Client: The target is a protein adenylyltransferase: MKNKEIEDIKKKILKILKKNKVVRAGIFGSFARGEQRKNSDIDILIETSRPLGFEFVGIQFELEDKLGKKVDLLTYKSIHPLLRERILNEEIRII

The starting nanobody, numbered sequentially rather than by an antibody scheme, is: AVQLQASGGGFVQPGGSLRLSCAASGFTVIDYLMGWFRQAPGKEREFVSSISAGDGTTNYADSVKGRFTISRDNSKNTVYLQMNSLRAEDTATYYCAKSNYEVNSAENTYWGQGTQVTVSS

Computed backbone of the complex, before any changes:
């Protein structure tokens, strides 16, 4: 993984995240570990100031449109307990 | 079988109004999160508006606040989107959506067929 690719992703999406009241965000998974393949999904964690319904789905679509790649969007509260320590240890914070 | 039938699209001049309808069958709209998304050519779907199960709390994308109003008529099992002050950038295919309520998954969203809205002078 190159810090440049992560910075490019951050630059592309930061405005989208702030517009949608995202108060915490990070990249995890293969992109965070530098193990991504050409077709890898981008794994993104978010926390918002209030619970979301369809706005959550809308954020995922908006990120995919901007990045031209599939995005797996997840909230910090929904991280599977068995994976939580690993995911948070590898997370690269962007907000 | 669950079905969502969206209708009411059409051609309209800027500043005009349209009302979209989403008639549901196979479930009761008051029991679910219902909403509208739209998709312009070459883009992913974007959130427009939603109405919560039960109490009917509404939410809107910033781009449509003050111009669009979501509502429902439980006796007709139908959700509406009143669109006022339409602009060219509102041109899109509009989709009605239903969720079994998983805030962390787009995969739990059931989509109706779209209805085309075209705003042009």
């Amino acid at each position: 993984m190159k810090n440049k690719e992560i910075e490019d992703i951050k630059k592309k999406i930061l405005k989208i995240l702030k517009k949608n009241k995202v108060v915490r965000a990070g990249i995890f998974g293969s992109f965070a570990r530098g193990e991504q393949r050409k077709n890898s999904d981008i794994d993104i964690l978010i926390e918002t100031s209030r619970p979301l319904g369809f706005e959550f789905v809308g954020i995922q679509f908006e990120l995919e449109d901007k990045l031209g790649k599939k995005v797996d969007l997840l909230t910090y509260k929904s991280i599977h307990p068995l994976l939580r320590e690993r995911i948070l240890n590898e997370e690269i914070r962007i907000i | 079988a669950v079905q969502l039938q969206a209708s009411g699209g059409g051609f309209v001049q800027p500043g005009g109004s349209l009302r979209l309808s989403c008639a549901a069958s196979g479930f009761t709209v008051i029991d679910y999160l219902m909403g509208w998304f739209r998709q312009a050519p070459g883009k992913e779907r974007e959130f427009v508006s939603s109405i919560s199960a039960g109490d009917g709390t509404t939410n809107y994308a910033d781009s449509v606040k003050g111009r669009f109003t979501i509502s429902r008529d439980n006796s007709k099992n139908t959700v509406y989107l009143q669109m006022n002050s339409l602009r060219a950038e509102d041109t899109a295919t509009y989709y009605c959506a239903k969720s079994n309520y998983e805030v962390n998954s787009a995969e739990n969203t059931y989509w109706g067929q779209g209805t085309q809205v075209t705003v042009s002078s």

Where do they meet?

Consultant: Mainly along a target helix bearing F54, V57 and F61, and at the loop residue G53 just before it. The binder uses both its framework and its CDR loops. All structures and outcomes here are computed, not measured.

Client: Binder L33, in CDR1, rests against target G53 and F54. Does L33→S help or harm binding?

Consultant: It harms predicted binding. There is no reliable pose to inspect, but serine probably covers too little of that patch.

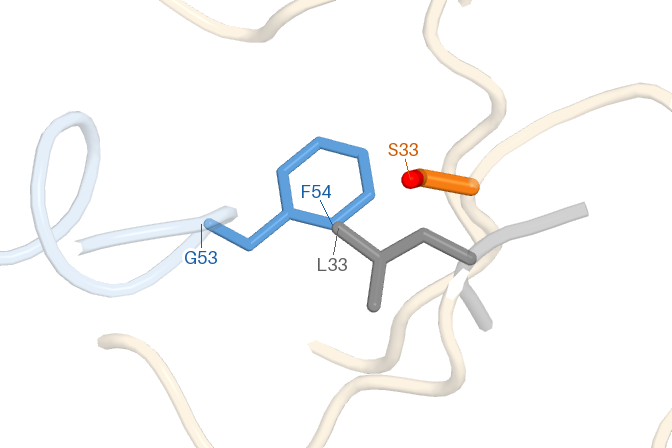
Binder L33→S beside target G53 and F54, with the old side chain gray, the new orange and target residues blue. Only one of the repeated predictions is pictured each time, with dashes for its possible hydrogen bonds; a bond that most other predictions lack is treated as absent in the text.

Client: Binder G35 in CDR1 grazes target F54, and T109 in CDR3 lies against it. Does G35→Q + T109→A weaken or strengthen the grip?

Consultant: It is expected to weaken it. The binder's placement is uncertain, and this pair alone cannot assign blame.

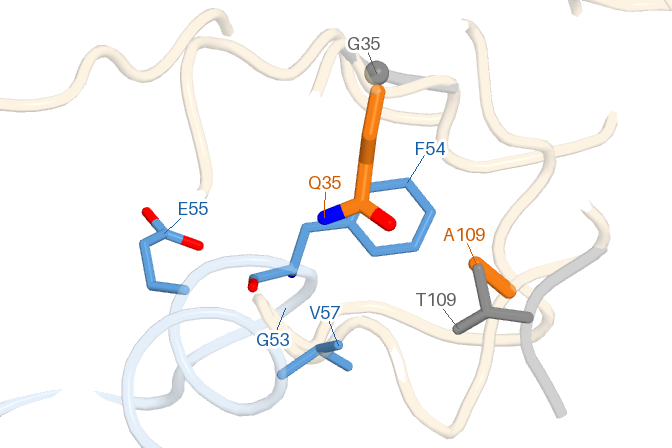
Binder G35→Q + T109→A, overlaid on the earlier pose, near target G53, F54, E55 and V57.

Client: In CDR3, A97 touches target F54 and V103 touches target G53. With A97→M + V103→W, which way would binding move?

Consultant: Downward, the predictions say. No dependable pose emerges; either larger side chain might crowd the interface.

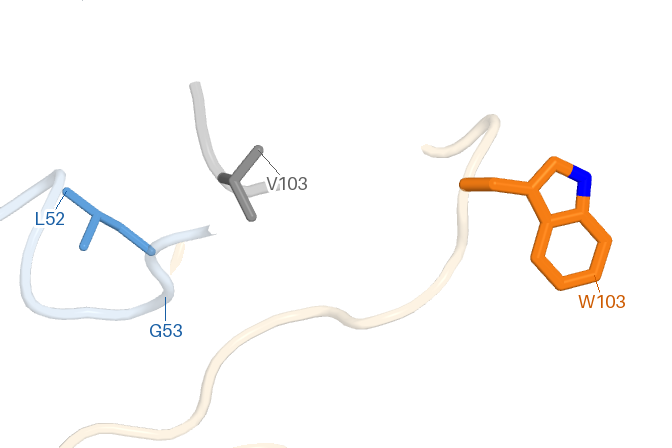
Binder V103→W, overlaid on the earlier pose, near target L52 and G53.

Client: I only have budget for improvements. Does T109→A alone, at that contact with target F54, qualify?

Consultant: It doesn't; computed binding goes down. The new contacts are unclear, but threonine may supply packing that alanine cannot.

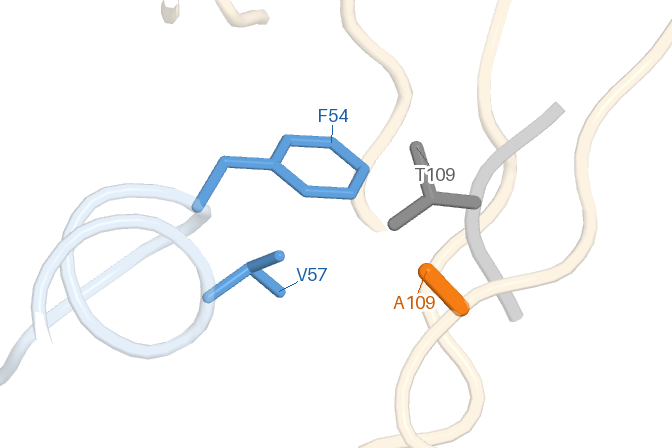
Binder T109→A beside target F54 and V57.

Client: In CDR3, S99 meets target F54 and N104 meets target S78. Does S99→A + N104→I leave binding better or worse?

Consultant: Far better, as modelled, so this becomes the working design. A99 still touches target F54, while I104 lies against target G53. Less polar side chains plausibly suit this hydrophobic patch, though neither change can be credited alone.

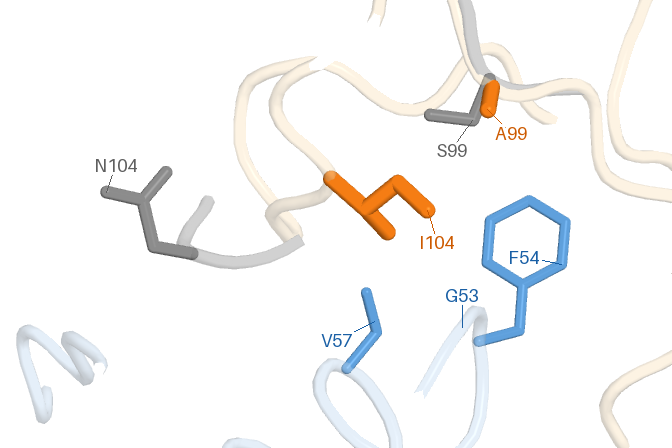
Binder S99→A + N104→I near target G53, F54 and V57, with the old binder overlaid on the new pose.

Client: Binder L33 covers target G53 and F54, and N59 in CDR2 now only brushes target R50 and E55. Does L33→F + N59→R make it stickier?

Consultant: No, less sticky by prediction. F33 keeps both contacts. R59 forms a salt bridge with target E55 but also approaches the positive R50. That repulsion, or the bulkier ring at 33, could outweigh the bridge.

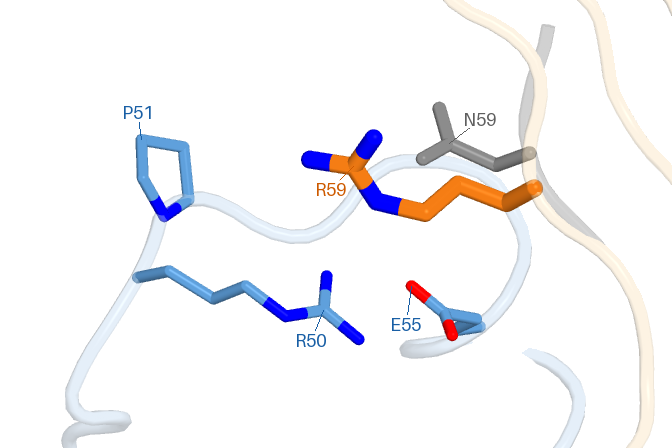
Binder N59→R beside target R50, P51 and E55.

Client: Back to binder T109, against target F54. Does T109→H help or harm?

Consultant: It harms predicted binding greatly and leaves no trustworthy pose. Since alanine also loses, threonine's compact, branched shape may be what fits.

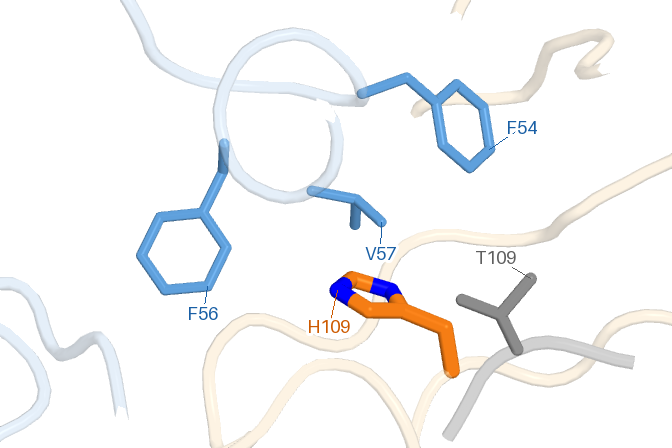
Binder T109→H beside target F54, F56 and V57.

Client: Binder A99 also touches target F54. Does A99→W weaken or strengthen the grip?

Consultant: It sharply weakens the modelled grip. The pose is unresolved, but a broad, rigid ring system may not fit beside F54.

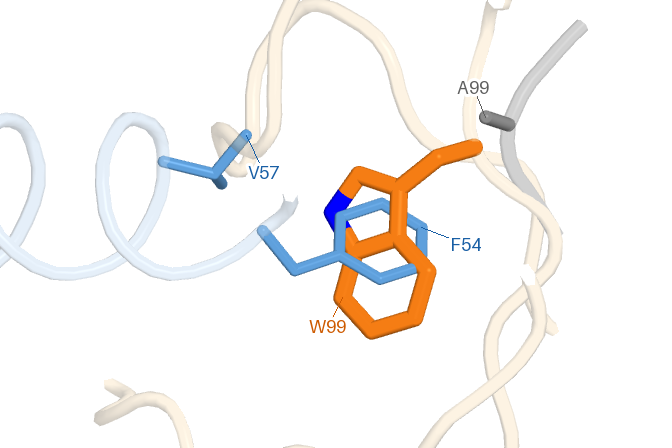
Binder A99→W, overlaid on the earlier pose, near target F54 and V57.

Client: M34 in CDR1 hardly reaches target F54. If the working design acquires M34→L, where does binding move?

Consultant: Probably nowhere; the prediction is about level, so M34 stays. Leucine makes equally marginal contact, which may explain the indifference.

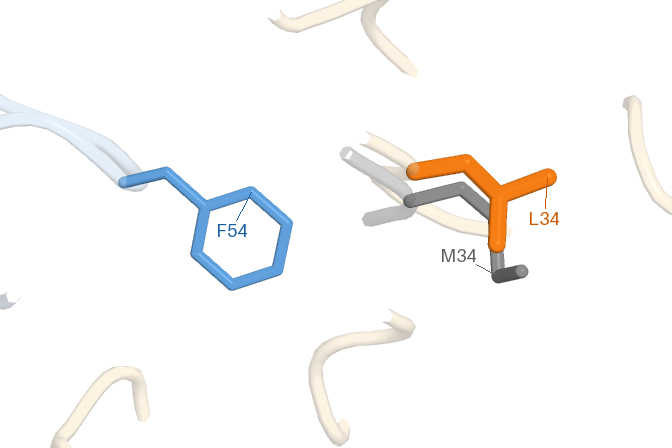
Binder M34→L beside target F54.

Client: Binder I104 sits against target G53, and S105 skims target V57. Does I104→F + S105→G earn a place in my budget?

Consultant: It doesn't; computed binding falls steeply. F104 only grazes target F56, and G105 grazes F56, V57 and Q60. Binder A106 gains a backbone hydrogen bond to target Q60, while binder E44 loses its own to target D65. Lost isoleucine packing or a floppier loop could be responsible.

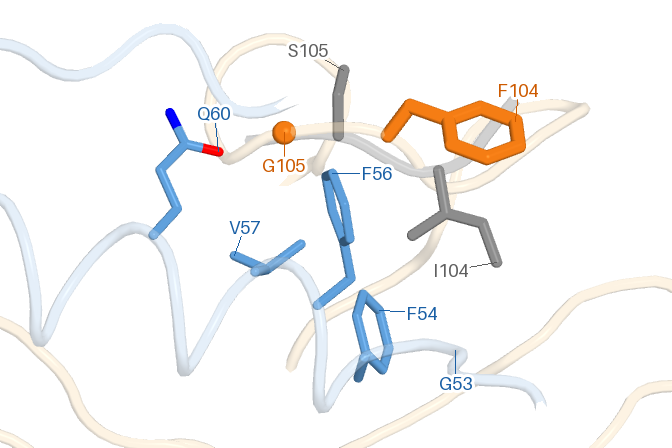
Binder I104→F + S105→G near target G53, F54, F56, V57 and Q60.

Client: Binder L33 still rests on target G53 and F54. Is binding better or worse with L33→E?

Consultant: Better in the predictions, and E33 joins the working design. It keeps both contacts and adds a hydrogen bond to the backbone of target F54. Backbone NH groups at the start of a helix often lack partners, so a carboxylate probably suits this spot.

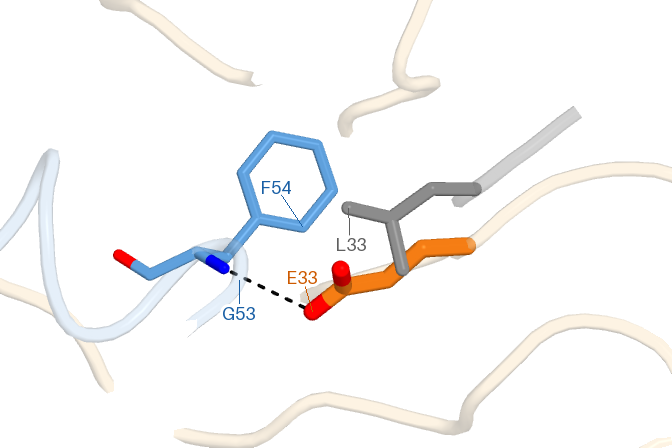
Binder L33→E beside target G53 and F54.

Client: Binder A97 contacts target F54, while S105 scarcely meets target V57. Does A97→V + S105→R make it stickier?

Consultant: No, about equally sticky as modelled, so neither is kept. V97 still touches target F54, and R105 hydrogen-bonds to the backbone of target L73, but binder E44 loses its backbone bond to target D65. Gain and loss may cancel.

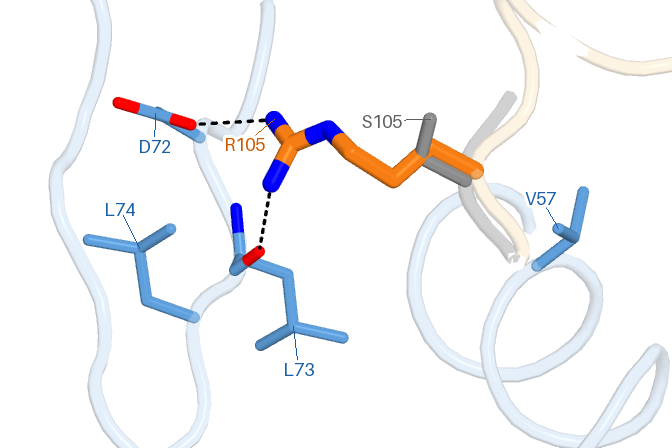
Binder S105→R near target V57, D72, L73 and L74.

Client: Binder E33 touches target G53 and F54 and bonds to the latter's backbone. Does E33→G help or harm?

Consultant: It harms expected binding severely. G33 barely reaches F54, and the bond from binder E44 to target D65 also goes. Removing both packing and a hydrogen bond at 33 is the likely cause.

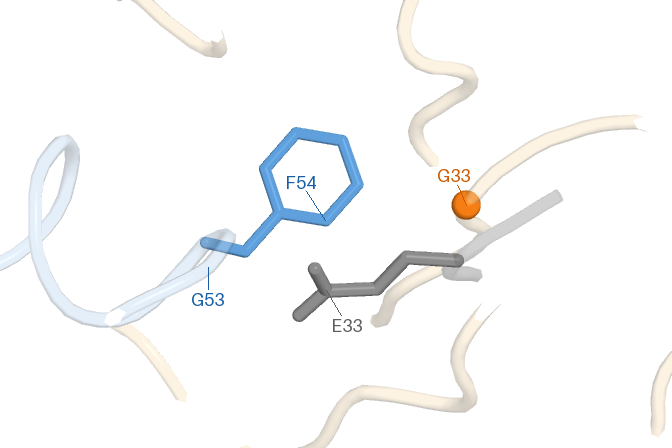
Binder E33→G beside target G53 and F54.

Client: Take binder A99 again, against target F54. Does A99→R weaken or strengthen the grip?

Consultant: It strengthens the predicted grip, and R99 is carried forward. It still lies against F54. Binder I104 gains contact with target F56, and binder E107 and the backbone of A106 hydrogen-bond to target Q60, though binder E44 loses its bond to target D65. Unlike tryptophan, arginine is slender and flexible, so it may fit alongside the ring while CDR3 settles differently.

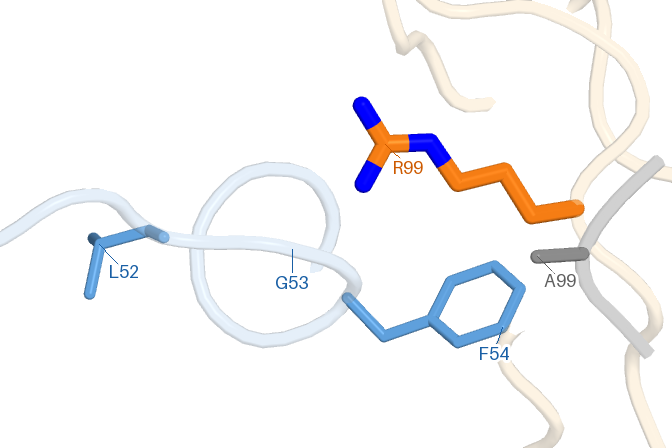
Binder A99→R beside target L52, G53 and F54.

Client: With R99 present, binder E33 retains its packing and its bond to the target F54 backbone. Which way would E33→S move binding?

Consultant: Far downward, by prediction, with no credible pose. Serine can form hydrogen bonds but is probably too short to make this one.

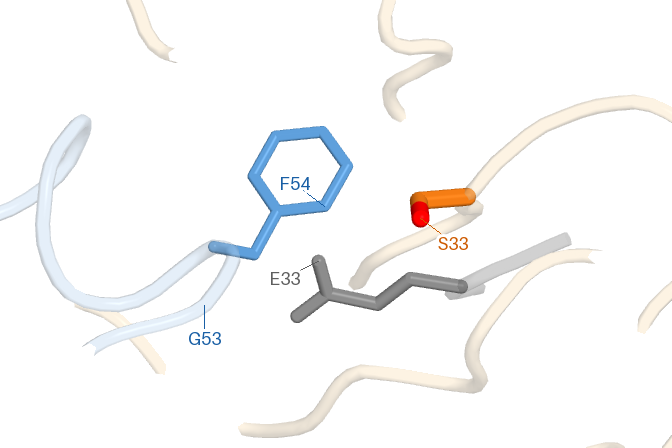
Binder E33→S beside target G53 and F54.

Client: And E33→L, returning the original residue to that contact with target G53 and F54? Does it qualify for my budget?

Consultant: It doesn't; computed binding drops a long way. The pose is uncertain, but leucine's side chain cannot hydrogen-bond, which suggests that packing alone does not replace glutamate.

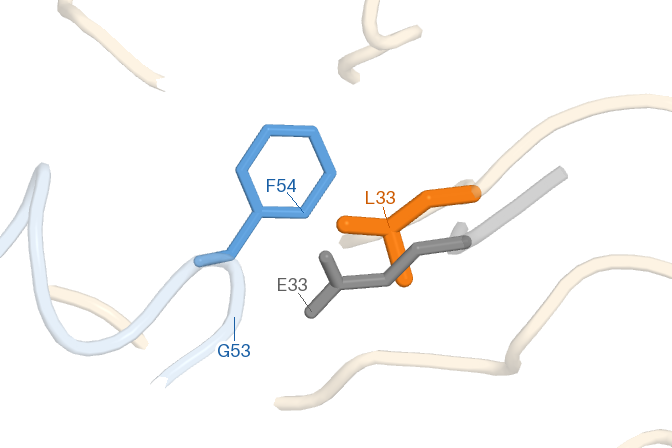
Binder E33→L beside target G53 and F54.

Client: Which design ranks highest overall?

Consultant: The one carrying L33→E + S99→R + N104→I. It is predicted to bind far better than the start, with moderate confidence in its interface. Its sequence is: AVQLQASGGGFVQPGGSLRLSCAASGFTVIDYEMGWFRQAPGKEREFVSSISAGDGTTNYADSVKGRFTISRDNSKNTVYLQMNSLRAEDTATYYCAKRNYEVISAENTYWGQGTQVTVSS

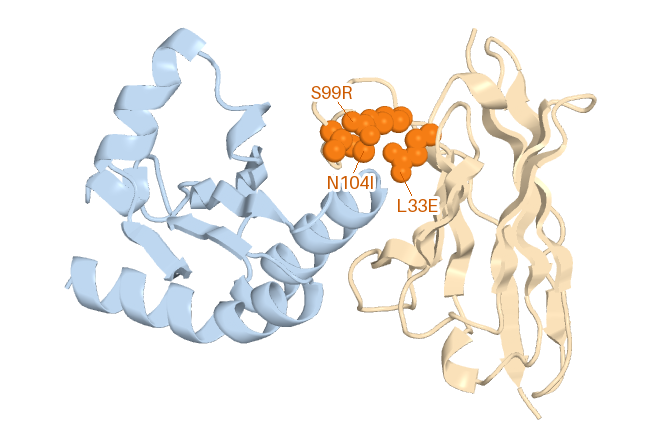
The final complex, with the target pale blue, the binder pale orange and side chains that differ from the start as orange spheres.

Client: So what does this target want from a binder?

Consultant: The predictions favor a close fit around target F54, supplied by binder E33, F37, F47, S50, A97, R99, I104 and T109. Farther along the helix, framework residues F37, R45 and W111 cover target F61. In CDR3, A106 and E107 hydrogen-bond to target Q60, and E107 forms a salt bridge with target K70, though it also sits near the like-charged E64.

On the binder, they favor glutamate at 33 to reach the target backbone, long and flexible arginine at 99, and compact threonine at 109. Isoleucine appears to suit 104, although that position only changes in pairs.

They disfavor glycine, serine or leucine at 33, tryptophan at 99, and alanine or histidine at 109. Nor is an added polar contact enough by itself: the variants with arginine at 59 or 105 each gain one without improving predicted binding.